# A nanobody against dephospho-CoA kinase

The target was a dephospho-CoA kinase from the TACK group of archaea, possibly a single domain of the protein: MYENIVRYRYVALLGLPGSGKDVAADIISKELGFCQIRMSEVLSSYLSELGVVPTRESLREHGIRLRKEKGPQIIADLTYQRIIKEKAPGFVINGIRNIEEVDFFREKFGDDFISIAIYSPRKLRYLRLVQRNRSGFDRKDYRSFLRDDRVEVELFGLGNAIALADELIVNDGSIEDLKKSLLRILLI

The starting binder was a 118-residue nanobody: EVQLQESGGGLVQAGGSLRLSCAASGSISRGSLMGWYRQAPGKQREVVAVISYAGDARYVDSVKGRFTISRDNAKNTVYLQMNSLKPEDTAVYYCNVIDRRTNEILEWGKGTLVTVSS

In silico complex, binder last:
């Protein structure tokens, strides 16, 4: 019987759309029993407590406004408050938008925190996003994808967070390859 | 350069207790983990427990609730209190230092034998 010990209880996942970071979060949650915290869900809960009906539009609008008014780390702070109330063997934090949020979690959790960037080549990410969109009305051409991809990096600062991550996984293979890479980083 | 010396092993009846000690000579980085591994006859060396400089302790499931790892940073010593011992706990127990960032084991102790009789 294999027994193992986690190296970190607090894992931040970073990645651009189509990178596979959501799959990585699910793997960590399933394999290690970690609680997945999605920052959009934290924001949604916060807004509901204030009487705001959470829609995609209101979440985007309020997320942007809160970060402008209260600082880029504000939703990370709300996320931290939820984490300290939860009992779990560890946490995987998904939906991080900028380096200031990563820095906030590193300050709070110290050596027990790790940031992992999940990278996939841009064309592979495009193909994955096209496959997801086949059931919808919008089809994204490659030129529009490249433009949106650049905006995501430049406008939200996710590029800095990815570049400064503690670890990088290139996700261009199977789910089993991704799982092996994650466990190599996260287990003693 | 760090050197590790375990002590406290021995023969004990099932249900009994032992306390292992591991004294470290030399400097250990505050970012490192110290740990206990064990090797049962015919098996591979396996992790049992680790502890950070700040005292954050972690255990494999088979020993949770029975074993307690602790450290005294002033004495540069790590301990493993083993209660409710079972014959399955019979093994050579090794102390080590783990570089948390690289997952490299920087040093192993010589080991101390624990035998649990039924």
């Amino acid at each position: 019987m294999y027994e193992n010990i986690v190296r970190y209880r607090y894992v931040a996942l970073l990645g651009l759309p189509g990178s596979g970071k959501d799959v990585a979060a699910d793997i960590i949650s399933k394999e290690l029993g970690f609680c997945q915290i999605r920052m959009s869900e934290v924001l949604s809960s916060y807004l509901s407590e204030l009487g705001v009906v959470p829609t995609r539009e209101s979440l985007r609008e309020h997320g942007i406004r809160l970060r402008k008014e209260k600082g880029p780390q504000i939703i990370a702070d709300l996320t931290y408050q939820r984490i300290i109330k939860e009992k779990a063997p560890g946490f995987v934090i998904n939906g991080i938008r900028n380096i200031e949020e990563v820095d906030f979690f590193r300050e709070k959790f110290g050596d027990d925190f790790i940031s992992i960037a999940i990278y996939s080549p841009r064309k592979l990410r495009y193909l994955r996003l096209v496959q997801r969109n086949r059931s919808g009305f919008d089809r994204k051409d490659y030129r529009s994808f490249l433009r949106d991809d650049r905006v995501e990096v430049e406008l939200f600062g996710l590029g800095n967070a990815i570049a400064l991550a503690d670890e990088l996984i290139v996700n261009d293979g199977s789910i089993e390859d991704l799982k092996k890479s994650l466990l190599r980083i996260l287990l003693i | 350069e760090v050197q590790l010396q375990e002590s406290g092993g021995g023969l004990v009846q099932a249900g009994g207790s032992l306390r292992l000690s591991c004294a470290a000579s030399g400097s250990i980085s505050r970012g490192s983990l110290m740990g206990w591994y064990r090797q049962a006859p015919g098996k591979q060396r396996e992790v049992v427990a680790v502890i950070s400089y700040a005292g954050d302790a972690r255990y494999v499931d088979s020993v949770k609730g029975r074993f307690t790892i602790s450290r005294d940073n002033a004495k540069n010593t790590v301990y493993l209190q083993m209660n409710s011992l079972k014959p399955e706990d019979t093994a050579v127990y090794y102390c080590n230092v783990i570089d948390r960032r690289t997952n490299e084991i920087l040093e192993w102790g010589k080991g101390t034998l624990v035998t649990v009789s039924s």

Residues are numbered sequentially along each chain, without an antibody numbering scheme. All structures and binding outcomes here were computed, and none was measured. Each design was built on the best one so far, called the reference, and compared with it.

## The site

The site lay mostly in loops: the target's stretch from Glu3 to Arg9, the acidic pair Asp111 and Asp112, and the chain end at Leu187 and Ile188.

Initially, the binder's Val47, Val50 and Val60 rested against target Ile5. Its CDR2 loop formed salt bridges from Asp56 to target Arg9 and from Arg58 to target Asp112. In CDR3, Arg100 and Arg101 hydrogen-bonded to target Arg7, while Asn103 lay against target Arg7 and Ile188.

## CDR2 and CDR3 around the target's Arg9 and Asp112

With serine in place of Asp56, glycine in place of Ala57 and threonine in place of Arg100, the predicted interaction was severely undermined. The binder's Asp56 and Arg100 had formed salt bridges with target Arg9 and Asp112, respectively. Losing both may have mattered, but no reliable pose emerged to show it.

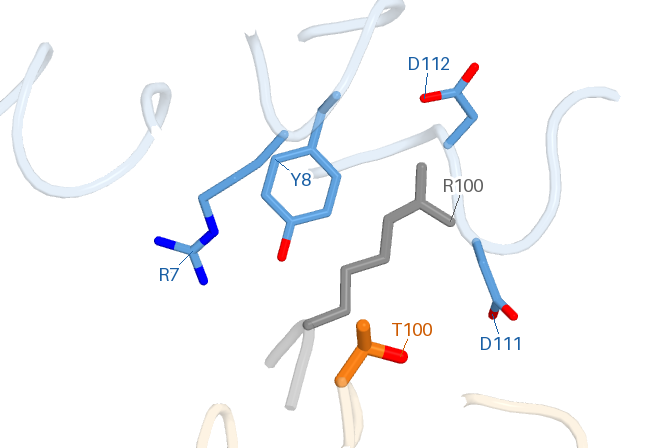
Threonine in place of Arg100, overlaid on the earlier pose near target Arg7, Tyr8, Asp111 and Asp112, with the old side chain gray, the new one orange and the target blue. In every panel, a dashed line is a polar contact in that particular model; the text counts only contacts that most of the models share.

Glycine in place of Ala57, alone, rendered the binder stickier in the prediction, and this became the reference. Both residues only grazed target Arg9. Elsewhere, binder Arg101 gained contacts with target Tyr8 and the Phe113 backbone, while binder Val50 left target Ile188. Glycine's flexibility may have let the binder settle differently.

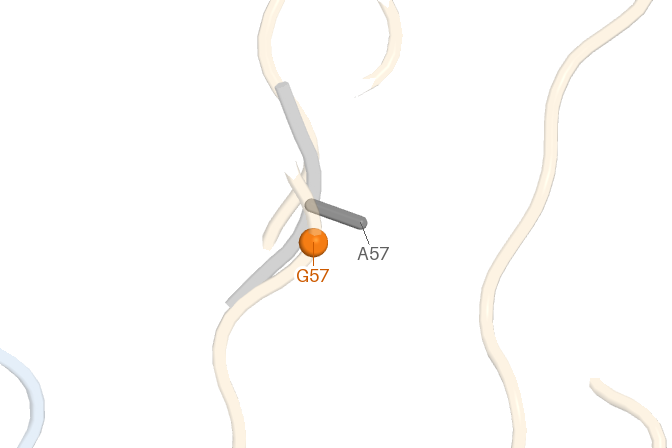
Glycine in place of Ala57, with no target residue near enough to draw.

Threonine in place of Ser52 with leucine in place of Asp99 gave a predicted affinity gain, and both were carried forward. Neither position held a steady target contact before or after, and binder Ser62 lost a backbone hydrogen bond to target Glu3. The contacts did not explain the gain.

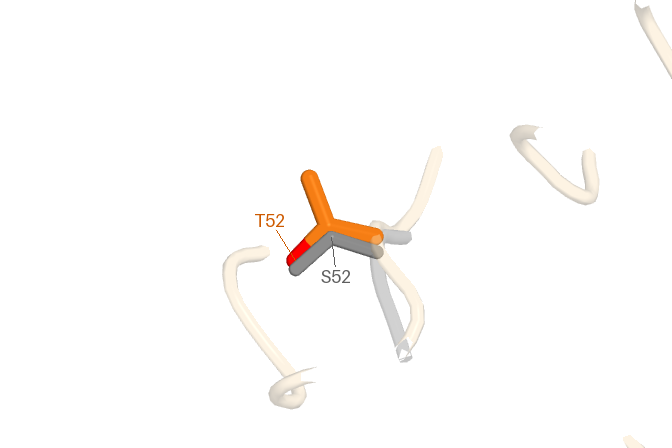
Threonine in place of Ser52, with no target residue near enough to draw.

The expected effect of serine in place of Asp56, alone, was much weaker binding. The salt bridge to target Arg9 disappeared, the pose shifted, and the serine hydrogen-bonded to target Glu31 and Lys179 instead. Binder Arg58 and Arg100 also lost packing. In this background, the aspartate apparently helped hold the binder in position.

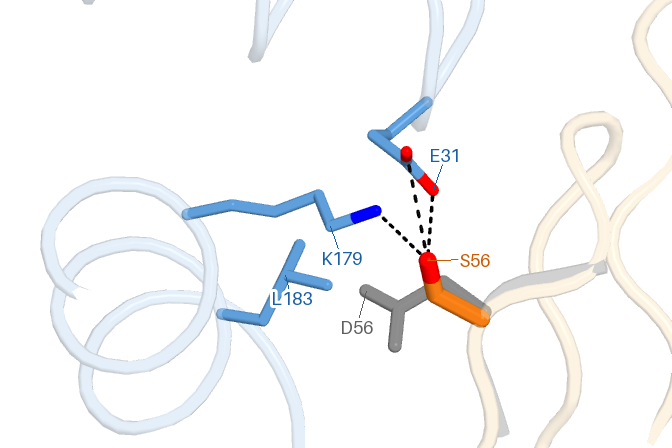
Serine in place of Asp56 near target Glu31, Lys179 and Leu183, with the old binder overlaid on the new pose.

For threonine in place of Ser32, serine in place of Thr52 and isoleucine in place of Arg100, the computed verdict was strongly unfavorable. No dependable pose remained. Only binder Arg100 had steadily touched the target, at Arg7, Tyr8, Asp111 and Asp112. A greasy, branched side chain plausibly suited that polar spot poorly, though the swap was not isolated.

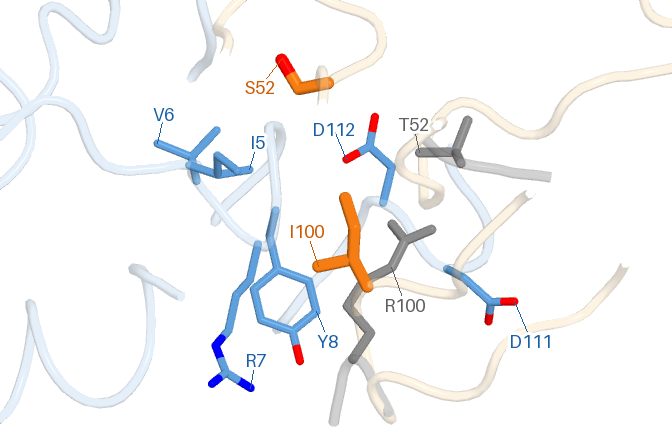
Isoleucine in place of Arg100 and serine in place of Thr52, near target Arg7, Tyr8, Asp111 and Asp112.

With arginine in place of Tyr59, predicted binding strength was lower than for the reference. Both side chains merely brushed target Asn4 and Ile5, and binder Ser62 regained its backbone bond to target Glu3, so the contacts offered no clear reason.

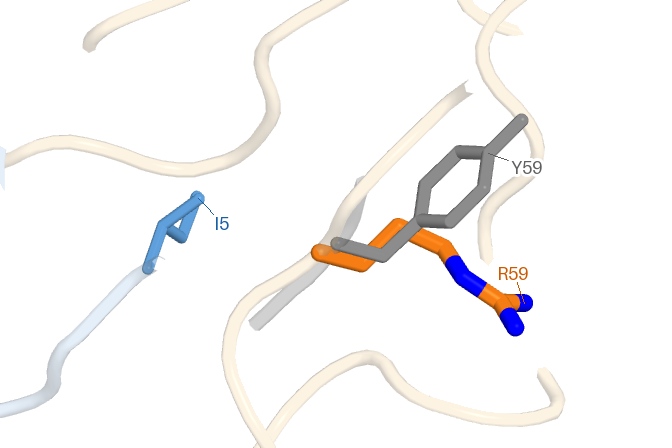
Arginine in place of Tyr59, near target Ile5.

With serine in place of Asp56, arginine in place of Tyr59 and glutamine in place of Arg100, the predicted interaction was reinforced, and all three entered the reference. Binder Gln100 gave up the salt bridge to target Asp112 but hydrogen-bonded to the backbones of target Arg7 and Asp111. Binder Ser56 now hydrogen-bonded to target Asp112, and binder Thr52 to target Asp111.

The first two swaps had each hurt alone, so context mattered. One reading is that Arg100 had offset the repulsion between binder Asp56 and target Asp112, and that neutralizing both binder positions allowed a hydrogen-bond network instead. Glutamine was never tried alone.

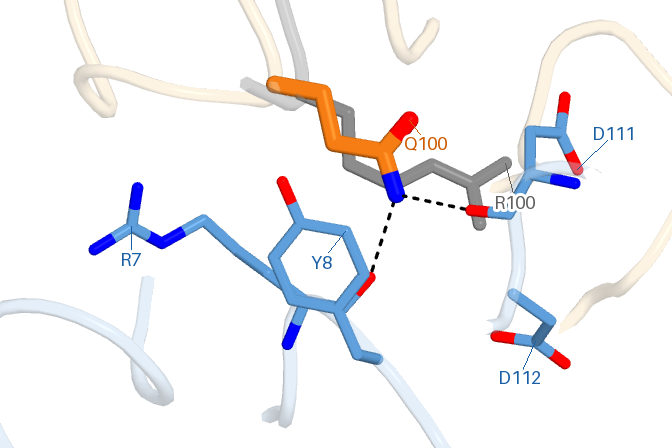
Glutamine in place of Arg100, near target Arg7, Tyr8, Asp111 and Asp112.

## The patch around the target's Ile5 and Ile188

Valine in place of Met34, isoleucine in place of Val50 and arginine in place of Glu104 made the modelled binder stickier, and this became the reference. Only position 50 steadily touched the target, lying against Ile5 and Ile188 both before and after. Isoleucine's extra carbon may have filled this hydrophobic patch better, but the credit could not be divided.

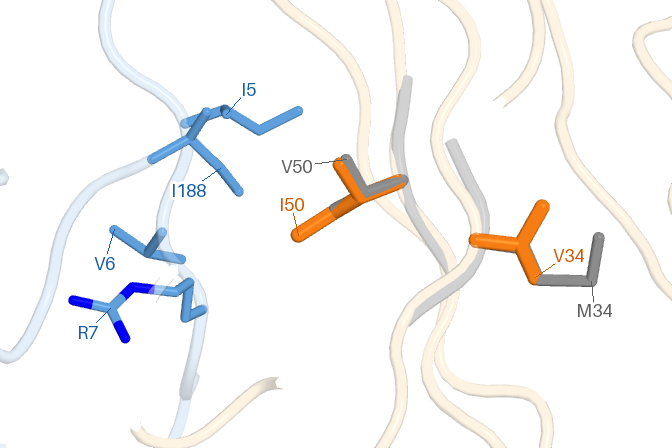
Isoleucine in place of Val50 and valine in place of Met34, near target Ile5, Val6, Arg7 and Ile188.

Aspartate in place of Ile50 with glutamate in place of Arg58 brought a large predicted affinity loss. No pose could be trusted. The first swap would put a charge against the target's two isoleucines, and the second would turn a salt bridge with target Asp112 into repulsion. Either could have been responsible.

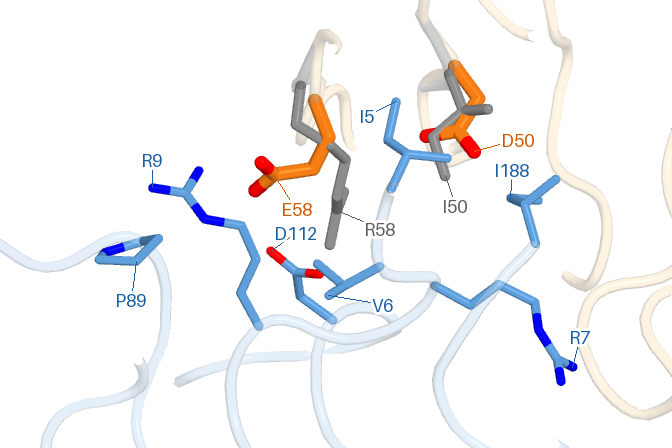
Glutamate in place of Arg58 and aspartate in place of Ile50, overlaid on the earlier pose near target Ile5, Arg9, Asp112 and Ile188.

## The loops along the target's Arg7

Isoleucine in place of Leu33 was expected to make binding neither stronger nor weaker, so the reference stood. Both isomers lay against target Arg7, suggesting that either shape served. Binder Arg58 traded packing on target Ile5 for a hydrogen bond to the target's Arg7 backbone.

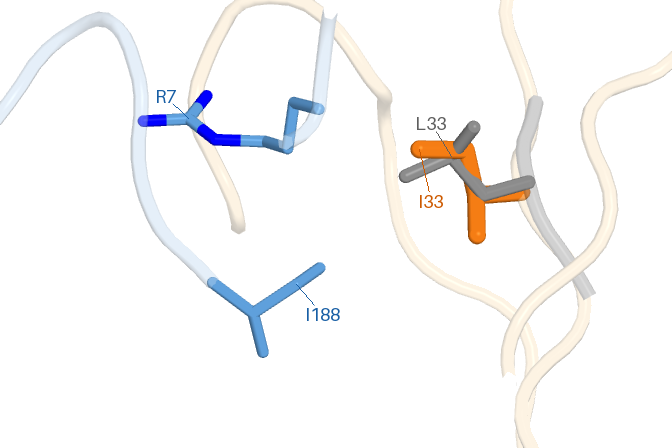
Isoleucine in place of Leu33, near target Arg7 and Ile188.

For valine in place of Leu33, valine in place of Arg101 and proline in place of Asn103, the predicted verdict was very unfavorable. All three original residues had touched target Arg7, and Arg101 had also reached target Asp166 and Glu167. The binder adopted another pose, with Val101 against target Ala88 and Pro103 lacking a steady partner. Disturbing several supports at once probably dislodged it.

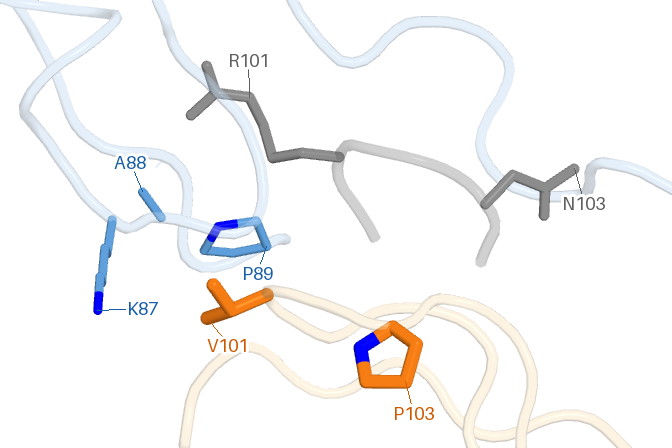
Valine in place of Arg101 and proline in place of Asn103 near target Lys87, Ala88 and Pro89, with the old binder overlaid on the new pose.

With histidine in place of Tyr53 and glutamine in place of Arg101, computed binding strength was about level with the reference, which was retained. Binder position 53 bonded to target Asp111 through its backbone, which histidine preserved. Gln101 kept the hydrogen bonds to target Arg7 and Asp166, and replaced the salt bridge to target Glu167 with a hydrogen bond. A long polar side chain seemed sufficient there.

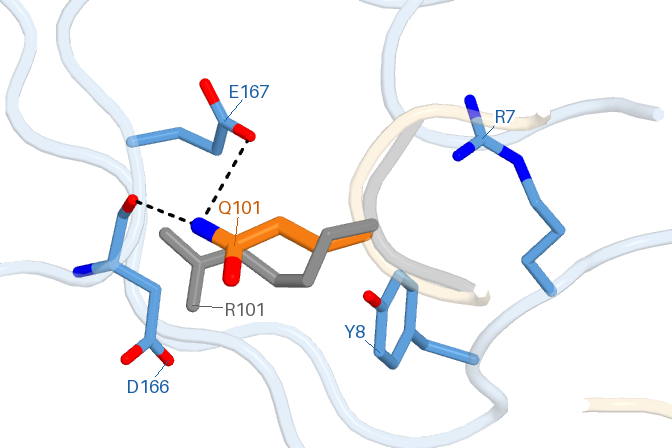
Glutamine in place of Arg101, near target Arg7, Tyr8, Asp166 and Glu167.

## Both rims of the site, from Asp112 to Ile188

With lysine in place of Arg58, tyrosine in place of Arg59 and arginine in place of Gln100, the predicted interaction was badly undermined. Binder Lys58 kept the salt bridge to target Asp112 but lost the bond to the target's Val6 backbone. Binder Arg100 sat near target Arg7, a like charge, without regaining its old salt bridge. Binder Tyr53, Ala54 and Ser56 lost hydrogen bonds to the target's aspartate pair. Ser56 with Arg100 had fared poorly before, hinting at a mismatch.

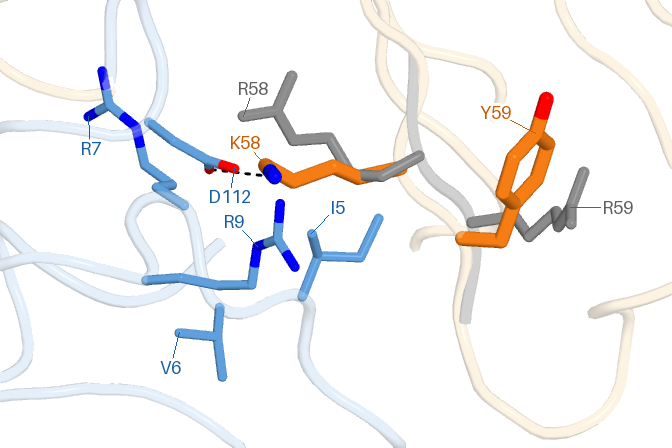
Lysine in place of Arg58 and tyrosine in place of Arg59 near target Ile5, Val6, Arg9 and Asp112, with the old binder overlaid on the new pose.

Leucine in place of Arg58, proline in place of Gln100 and valine in place of Arg101 left the binder far less sticky in the prediction. The pose changed, taking binder Leu58 to target Leu183 and Leu187, and binder Pro100 to target Pro89. None of the new side chains could hydrogen-bond, and proline also lacks a backbone NH, which probably cost the binder its grip along target Val6 and Arg7.

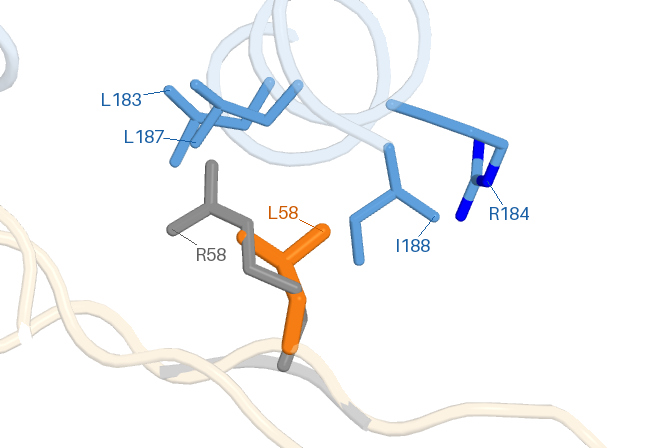
Leucine in place of Arg58 near target Leu183, Arg184, Leu187 and Ile188, with the old binder overlaid on the new pose.

Glutamate in place of Asn103, alone, produced a large predicted affinity loss. The asparagine had nestled against target Arg7 and Ile188, whereas glutamate found no steady contact, even with that arginine. Binder Gln100 and Thr52 each lost a hydrogen bond too. A longer, charged side chain may have been hard to fit beside the target's isoleucine.

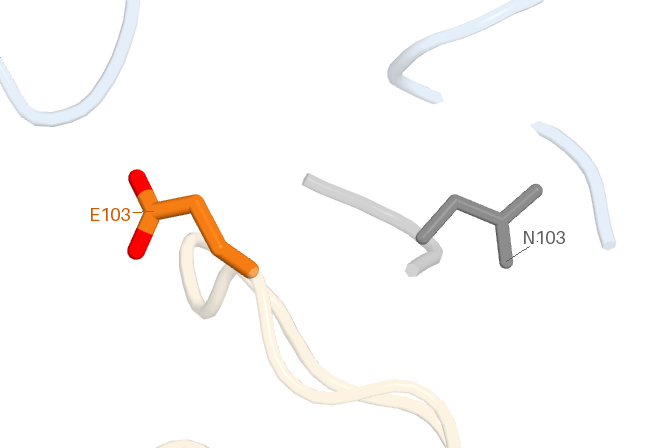
Glutamate in place of Asn103, with the old binder overlaid on the new pose and no target residue near enough to draw.

The expected effect of tryptophan in place of Ile50, arginine in place of Ser56 and tyrosine in place of Gly57 was much weaker binding. No credible pose emerged. Binder Ile50 had fitted against target Ile5 and Ile188, and Ser56 had bonded to target Asp112. All three replacements were much bulkier, making crowding a plausible cause.

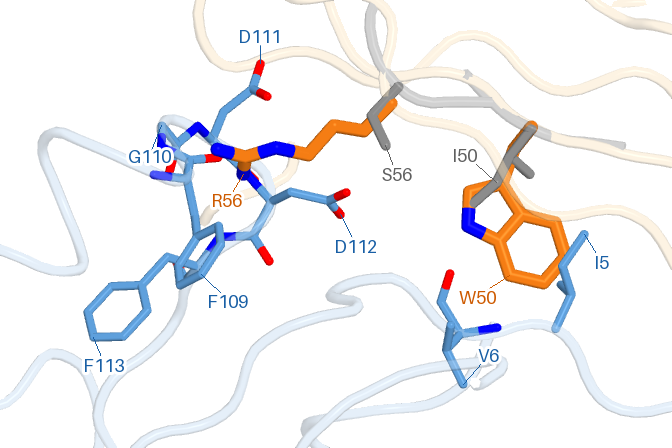
Tryptophan in place of Ile50 and arginine in place of Ser56, overlaid on the earlier pose near target Ile5, Val6, Asp111 and Asp112.

## The whole interface

The best design was the reference that introduced Val34, Ile50 and Arg104. It also carried Thr52, Ser56, Gly57, Arg59, Leu99 and Gln100. It was predicted to bind far better than the start, with a confidently modelled interface.

Its sequence was: EVQLQESGGGLVQAGGSLRLSCAASGSISRGSLVGWYRQAPGKQREVVAIITYAGSGRRVDSVKGRFTISRDNAKNTVYLQMNSLKPEDTAVYYCNVILQRTNRILEWGKGTLVTVSS

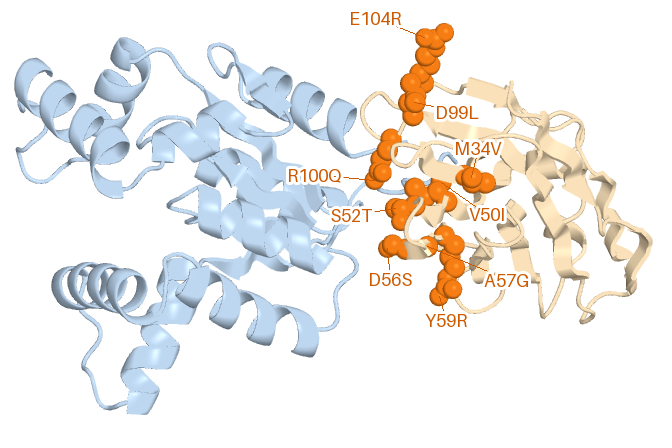
The final complex, with the target pale blue, the binder pale orange and side chains differing from the start as orange spheres.

## What this target wants

The predictions favored medium-sized hydrophobic side chains over target Ile5 and Ile188, supplied by binder Val47 and Ile50, with Val60 alongside. Beside target Asp111 and Asp112, they favored neutral hydrogen-bonding residues, with binder Thr52, Ser56 and Gln100 best taken as a set. Binder Arg58 reached both target Asp112 and the Val6 backbone, and every design replacing it fared much worse, though always with other swaps. Glycine was preferred to alanine at position 57.

Along target Arg7, the predictions favored leucine or isoleucine at binder position 33, arginine or glutamine at 101, and asparagine over glutamate at 103. They disfavored Ser56 paired with Arg100. Combinations bringing charge or great bulk to position 50, proline to CDR3, or nonpolar side chains to 58, 100 or 101 were also predicted to bind poorly.